Side-chain swaps in a minibinder against an Algoriphagus copper-binding protein

The surface we are looking at is a mostly helical face of a four-helix bundle copper-binding protein from Algoriphagus. Alanines, leucines and a phenylalanine lie among charged side chains, and an 82-residue minibinder covers them with its first and third helices.

Here is the target: MTSLTPLKSDLCNALEQCIKDVQLLISTIKHGSDMKEFIAVAEHCLEACMACLDACESGRFDRGIMMADSAEACALCADQCESLDLPESRKCLASCKICLEELFHLLA

And here is the starting binder: DMIDLAEKFLSIVEGMGIADPELQRLARELRTALEAYRAAPPGSPEQREAHRRSMRAFRALLKAFFIWQQEEEQKGLIPPAR

Every structure and every verdict on binding comes from computation, with nothing measured. Each variant is made from the running best, initially the starting binder, and compared with it. Swaps always refer to binder residues.

We begin with I12P/L62Y, which, according to the prediction, makes the binder far worse at holding the target. In the first helix, position 12 trades the target's L107 for F104. In the third, tyrosine keeps the leucine's contact with target A71 and adds hydrogen bonds to the backbone of L100 and F104. Proline's tendency to disrupt helices may outweigh those gains, though either swap could be responsible.

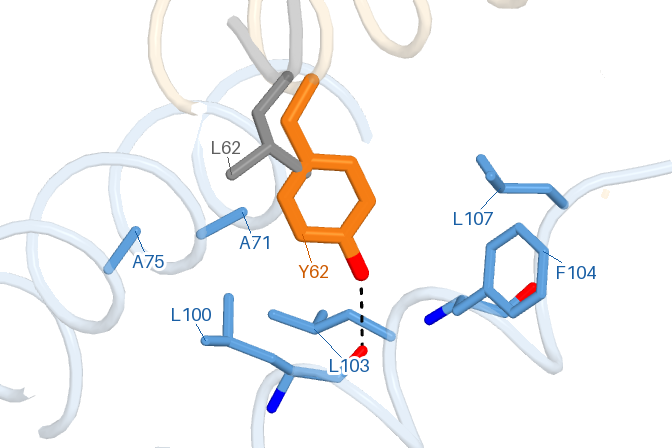
L62Y, with the old side chain gray, the new one orange, and target residues including A71, L100 and F104 blue. In every panel, a dashed line is a polar contact in that particular model; the description keeps to bonds found in a majority of the models.

With L5F/Q74G, the predicted complex is much looser than with the running best. The binder's L5, in the first helix, lies against target K97, L100, E101 and F104, and phenylalanine loses L100. Position 74 has no stable contact either way, but glycine could weaken the third helix.

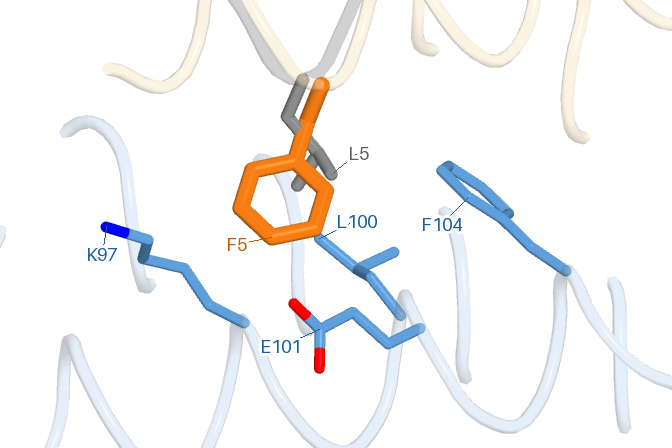
L5F beside target K97, L100, E101 and F104.

Once L5P/M55K is introduced, the binder is expected to become far weaker. Proline retains only target K97, and the binder's M2 and F58 both lose target A75. In the third helix, lysine keeps methionine's contact with target D79 and adds a salt bridge to E82, which may be too little to offset a distorted first helix.

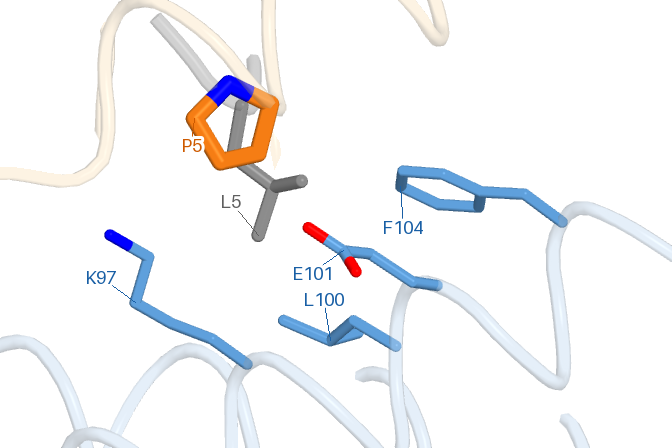
L5P beside target K97, L100, E101 and F104.

Next under evaluation is L5R/R82K, and the result is a far looser binder in the model. Arginine forms a salt bridge with target E101 but gives up leucine's packing. Position 82, on the binder's tail, only grazes the target before and after, so the lost nonpolar contact is the likelier cause.

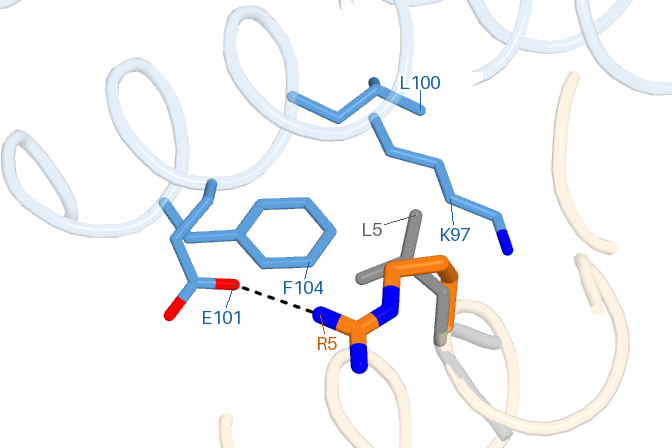
L5R beside target K97, L100, E101 and F104.

The prediction for M55Y/R82W is a much poorer hold on the target. Y55 adds hydrogen bonds to the backbone of target A75 and L76, and W82 settles against target C56 and R63. Meanwhile the binder's M2 loses its packing against target E82, and the binder's D1 comes near that like charge. The larger rings may gain their contacts by disturbing the fit elsewhere.

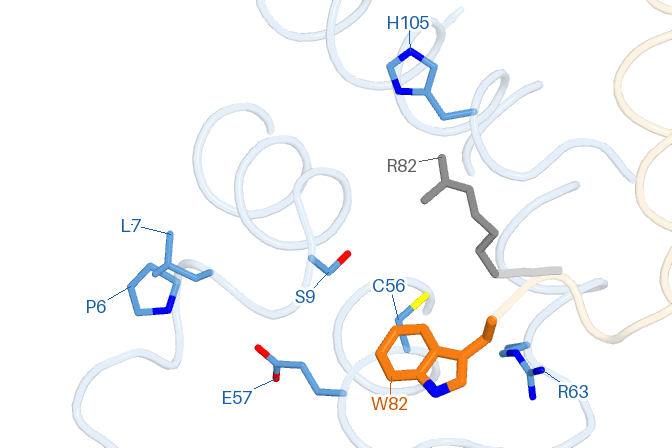
R82W among target residues including L7, C56, R63 and H105.

The complex bearing L5Y/F9V is computed to be far looser than that of the running best. Tyrosine loses target K97 and F104. A helical turn along, the binder's F9 spans target F104 and L107, whereas valine reaches only F104. Both swaps plausibly spoil the fit around this hydrophobic patch.

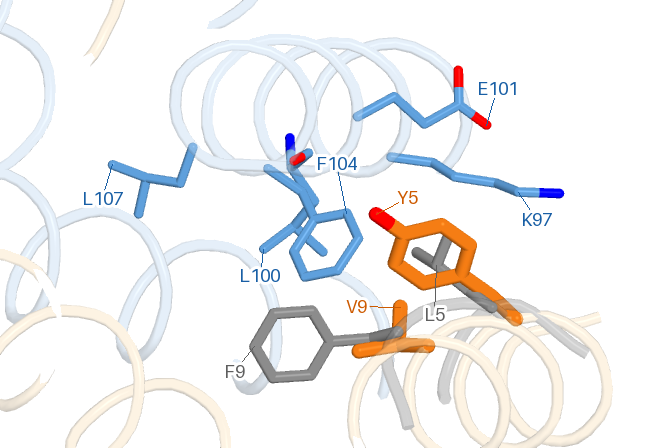
L5Y and F9V facing target K97, L100, E101, F104 and L107.

With F9E/H51R in place, predicted binding becomes weaker. In the third helix, arginine turns histidine's faint contacts with target D79 and E82 into salt bridges. Glutamate, however, loses target L107 and puts a charge against F104, which the binder's L5 and F58 stop touching. That mismatch probably costs more than the salt bridges return.

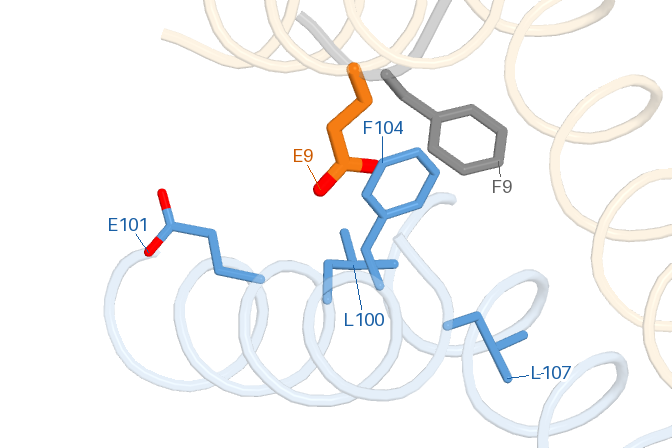
F9E near target L100, E101, F104 and L107.

Now we evaluate I12L/A81N, and the modelled binder is tighter than the running best. Isoleucine touches target L107, while leucine reaches F104 as well. In the tail, asparagine loosens alanine's contact with target R63. Leucine's shape and its liking for helices offer a reasonable explanation, though the swaps are not tested apart. Both are carried forward.

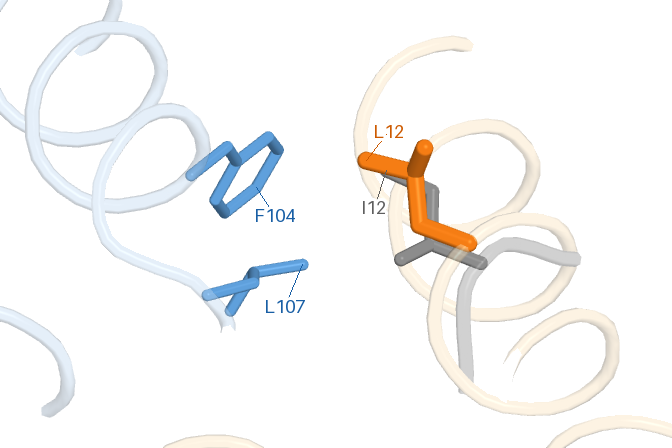
I12L beside target F104 and L107.

According to the prediction, F9Y/H51N leaves the binder far worse at holding the target. Tyrosine keeps target F104 but loses L107, while position 51 remains at the fringe of the interface. The added hydroxyl may be unwelcome in such a nonpolar spot.

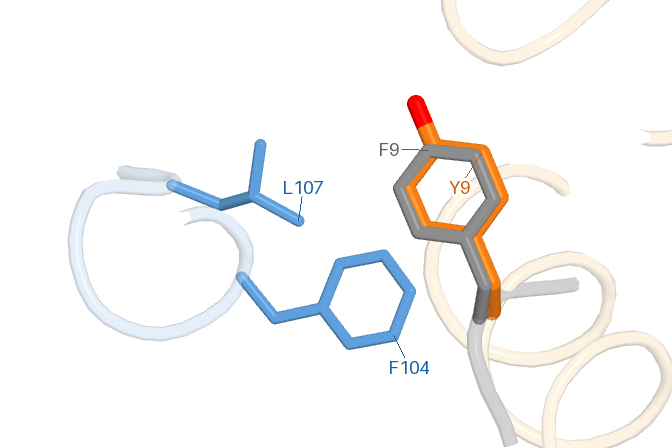
F9Y beside target F104 and L107.

For K8N/L62D, the complex is expected to be much looser. The model cannot place this binder reliably, so we have no new contacts to read. Beforehand, the binder's K8, in the first helix, only brushes target E101, while its L62 rests on target A71, L100 and F104. Burying an aspartate there would probably be costly.

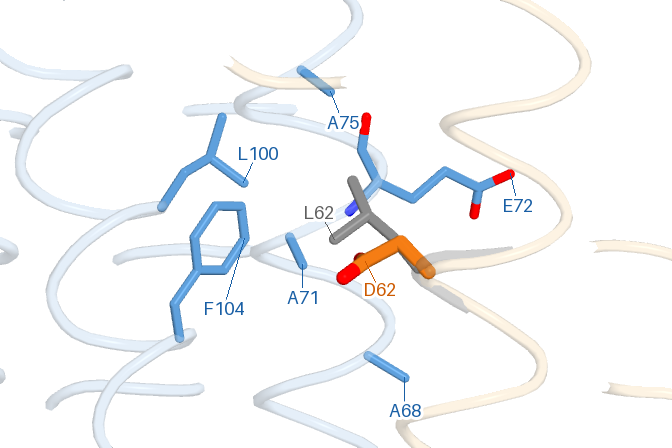
L62D, laid onto the earlier design's pose, near target A71, L100 and F104.

Once F66Q/Q70L enters the third helix, the binder becomes far weaker in the prediction. The F66 ring covers target M67, A68, A71, L103 and L107, and glutamine keeps only A68. Leucine at 70 touches target I65, but its side chain cannot replace glutamine's hydrogen bonds to the backbone of G64 and I65. Each site seems to receive chemistry that suits it poorly.

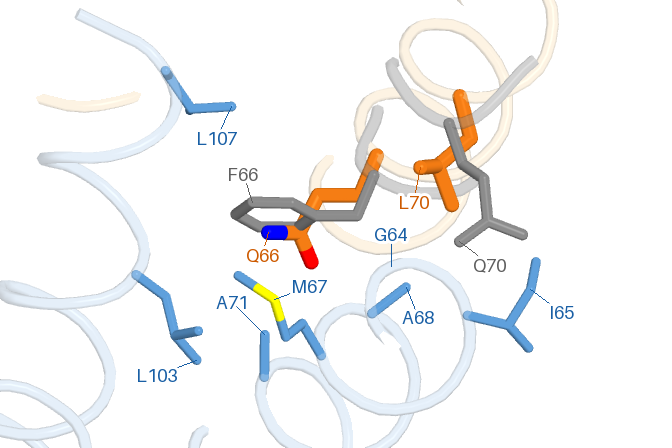
F66Q and Q70L with target G64, I65, M67, A68, A71, L103 and L107.

The next candidate is D1S/E72A, and it is predicted to bind about as tightly as the running best. Serine at the binder's tip gives up a salt bridge to target K97 but also removes a negative charge near target E82, so the effects may cancel. The binder's own position 72, in the third helix, makes no lasting contact either way. Neither swap is kept.

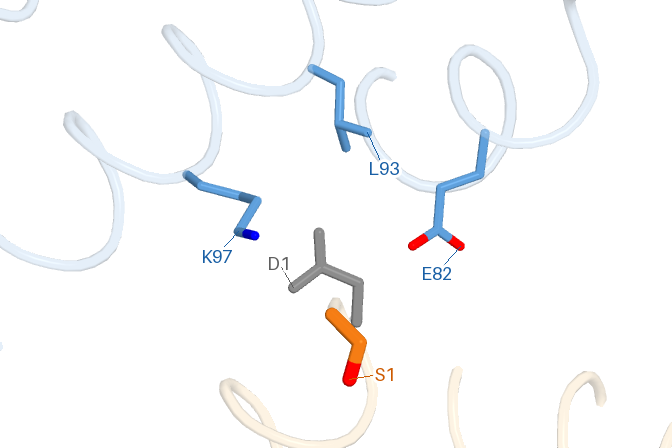
D1S near target E82, L93 and K97.

By the computation, F58L/R59L greatly worsens the binder's hold. In the third helix, F58 touches target A75 and F104, and the smaller leucine engages neither. Position 59 keeps target A75 and L76 but loses E72, and the binder's K63 loses its salt bridge to that same glutamate. Lost packing and lost charge pairing could both contribute.

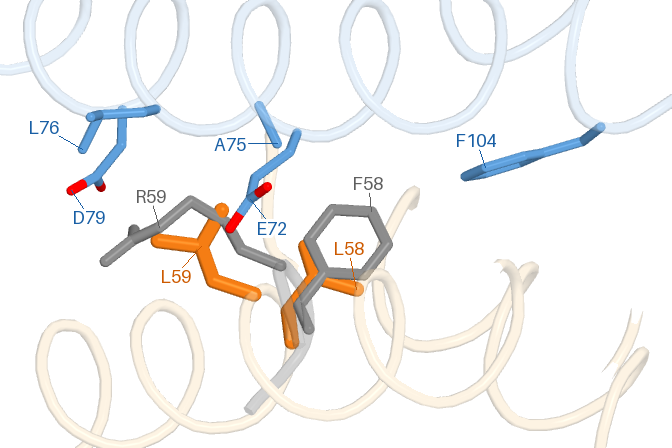
F58L and R59L facing target E72, A75, L76, D79 and F104.

The modelled complex with M2H/R82K is far looser than with the running best. Early in the first helix, methionine stretches across target A75, A78, E82, L93 and K97. Histidine hydrogen-bonds to E82 and touches A78 and D79, but abandons the rest. The binder's residue 82 stays unengaged, which points toward the loss of methionine's flexible, nonpolar reach.

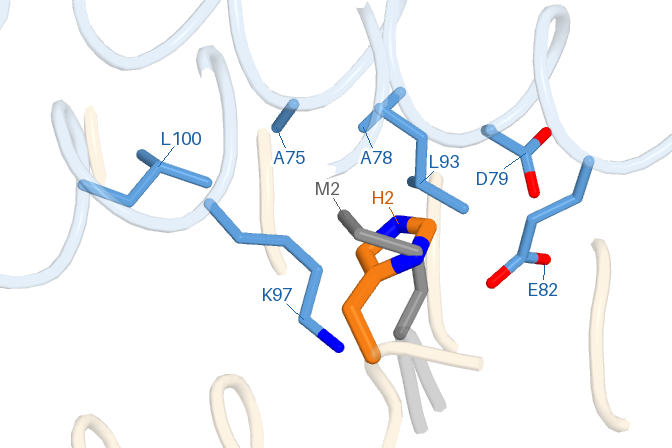
M2H among target residues including A75, A78, D79, E82, L93 and K97.

After L12M/R82T, the binder is predicted to be weaker. Methionine touches target F104 and L107 just as leucine does, and neither tail residue has a settled contact. The contacts do not explain this result.

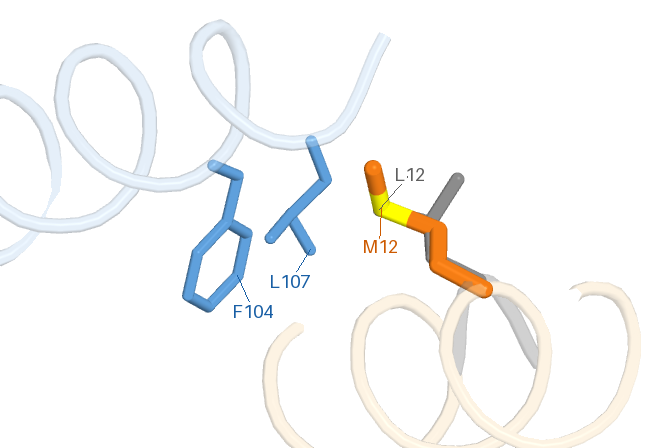
L12M beside target F104 and L107.

We turn to M16L/H51K, which gives a tighter computed binder than the running best. Lysine replaces histidine's glancing contact with a salt bridge to target E82, a natural match for this acidic edge. Position 16, in the first helix, still only skims target L107, and the binder's K8 now leans on target F104. The salt bridge may help, but we cannot separate it from the leucine's effect. Both swaps go forward.

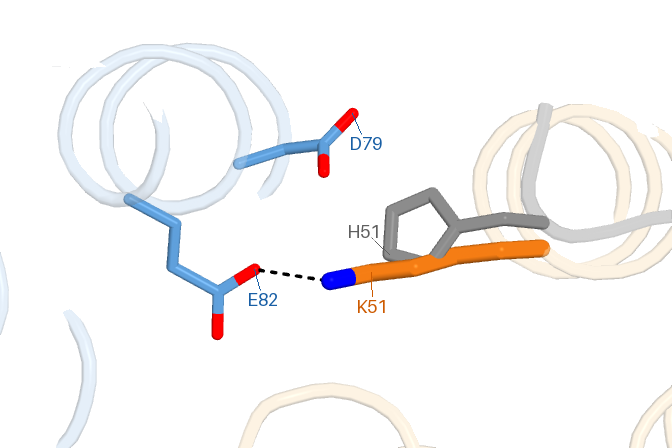
H51K beside target D79 and E82.

The prediction says that F9L/R82Q makes the binder much worse at holding the target. Leucine keeps target F104 and loses L107, as valine, glutamate and tyrosine do at this position. The tail also loses its backbone hydrogen bond from N81 to target R63. Phenylalanine seems particularly suited to spanning the patch, although every replacement comes with a second swap.

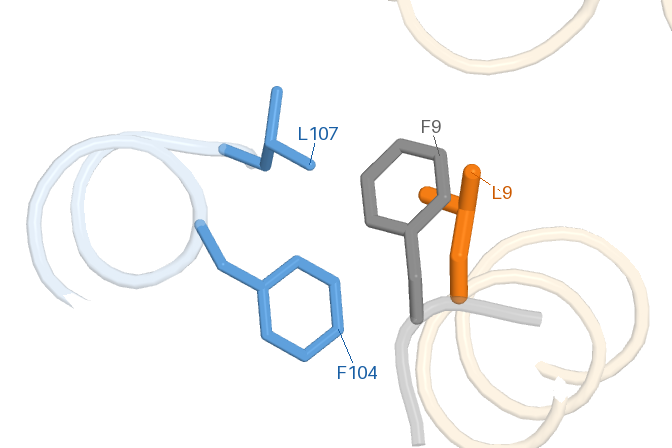
F9L beside target F104 and L107.

With F65Y/Q74L, the complex is expected to be tighter than with the running best. In the third helix, tyrosine preserves the ring's contact with target L107 and adds a hydrogen bond to the backbone of A108, the target's last residue. Position 74 loses a faint contact with target F61, so any benefit from leucine may come through helix stability. The pair is kept, with the credit unresolved.

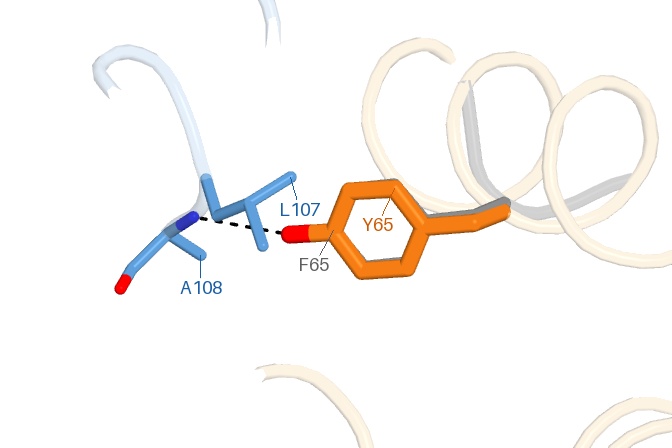
F65Y beside target L107 and A108.

Once L62F/Q69D is introduced, the modelled binder becomes far weaker. Phenylalanine adds target L103, F104 and L107 to leucine's contacts, yet the binder's K8 and L12 lose F104, which suggests crowding. Further along the third helix, aspartate drops glutamine's hydrogen bonds to the backbone of target L106 and A108, and the binder's Y65 loses its bond too. Unlike glutamine, a charged aspartate side chain has no hydrogen to donate.

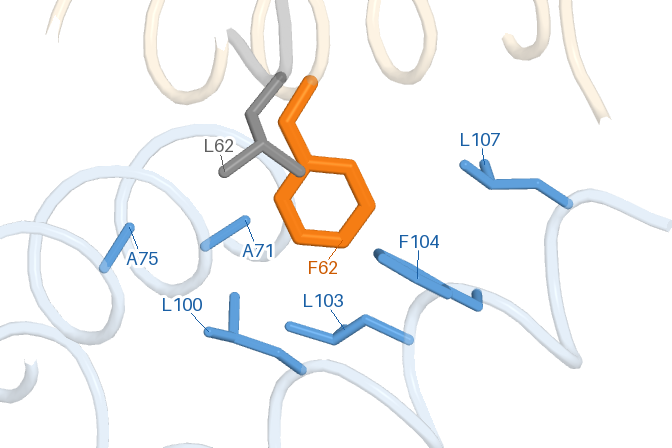
L62F among target A71, A75, L100, L103, F104 and L107.

The best design overall therefore carries I12L/M16L/H51K/F65Y/Q74L/A81N. Its interface is modelled with confidence, and it is predicted to bind far better than the starting binder.

Its sequence is: DMIDLAEKFLSLVEGLGIADPELQRLARELRTALEAYRAAPPGSPEQREAKRRSMRAFRALLKAYFIWQQEEELKGLIPPNR

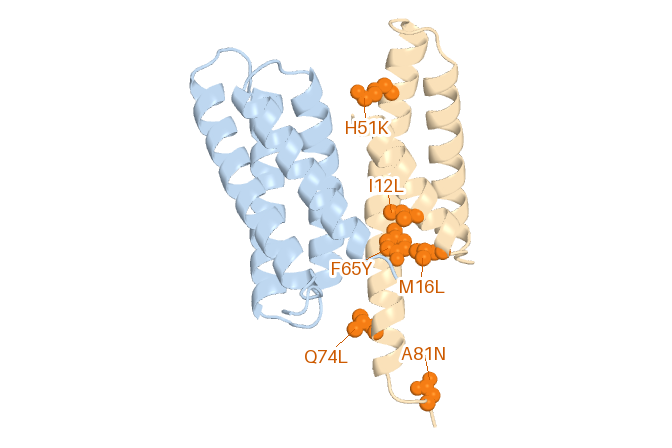
The final complex, with the target pale blue, the binder pale orange and the side chains that differ from the start as orange spheres.

So what does this target want? Bearing in mind that the swaps come in pairs, the predictions favor closely fitted nonpolar side chains around target L100, F104 and L107 and the neighboring alanines. On the binder, that means methionine at 2, leucine at 5, 12 and 62, and phenylalanine at 9, 58 and 66.

Around that core, they favor positive binder residues facing the target's acids, with K51 at target E82 and R59 and K63 at target E72. They also favor hydrogen bonds to the target's backbone, supplied by the binder's Y65, Q69 and Q70. They argue against proline in the first helix, charged or polar groups in the core, smaller replacements for its phenylalanines, and rings where its leucines already fit, even when the larger side chain touches more of the target.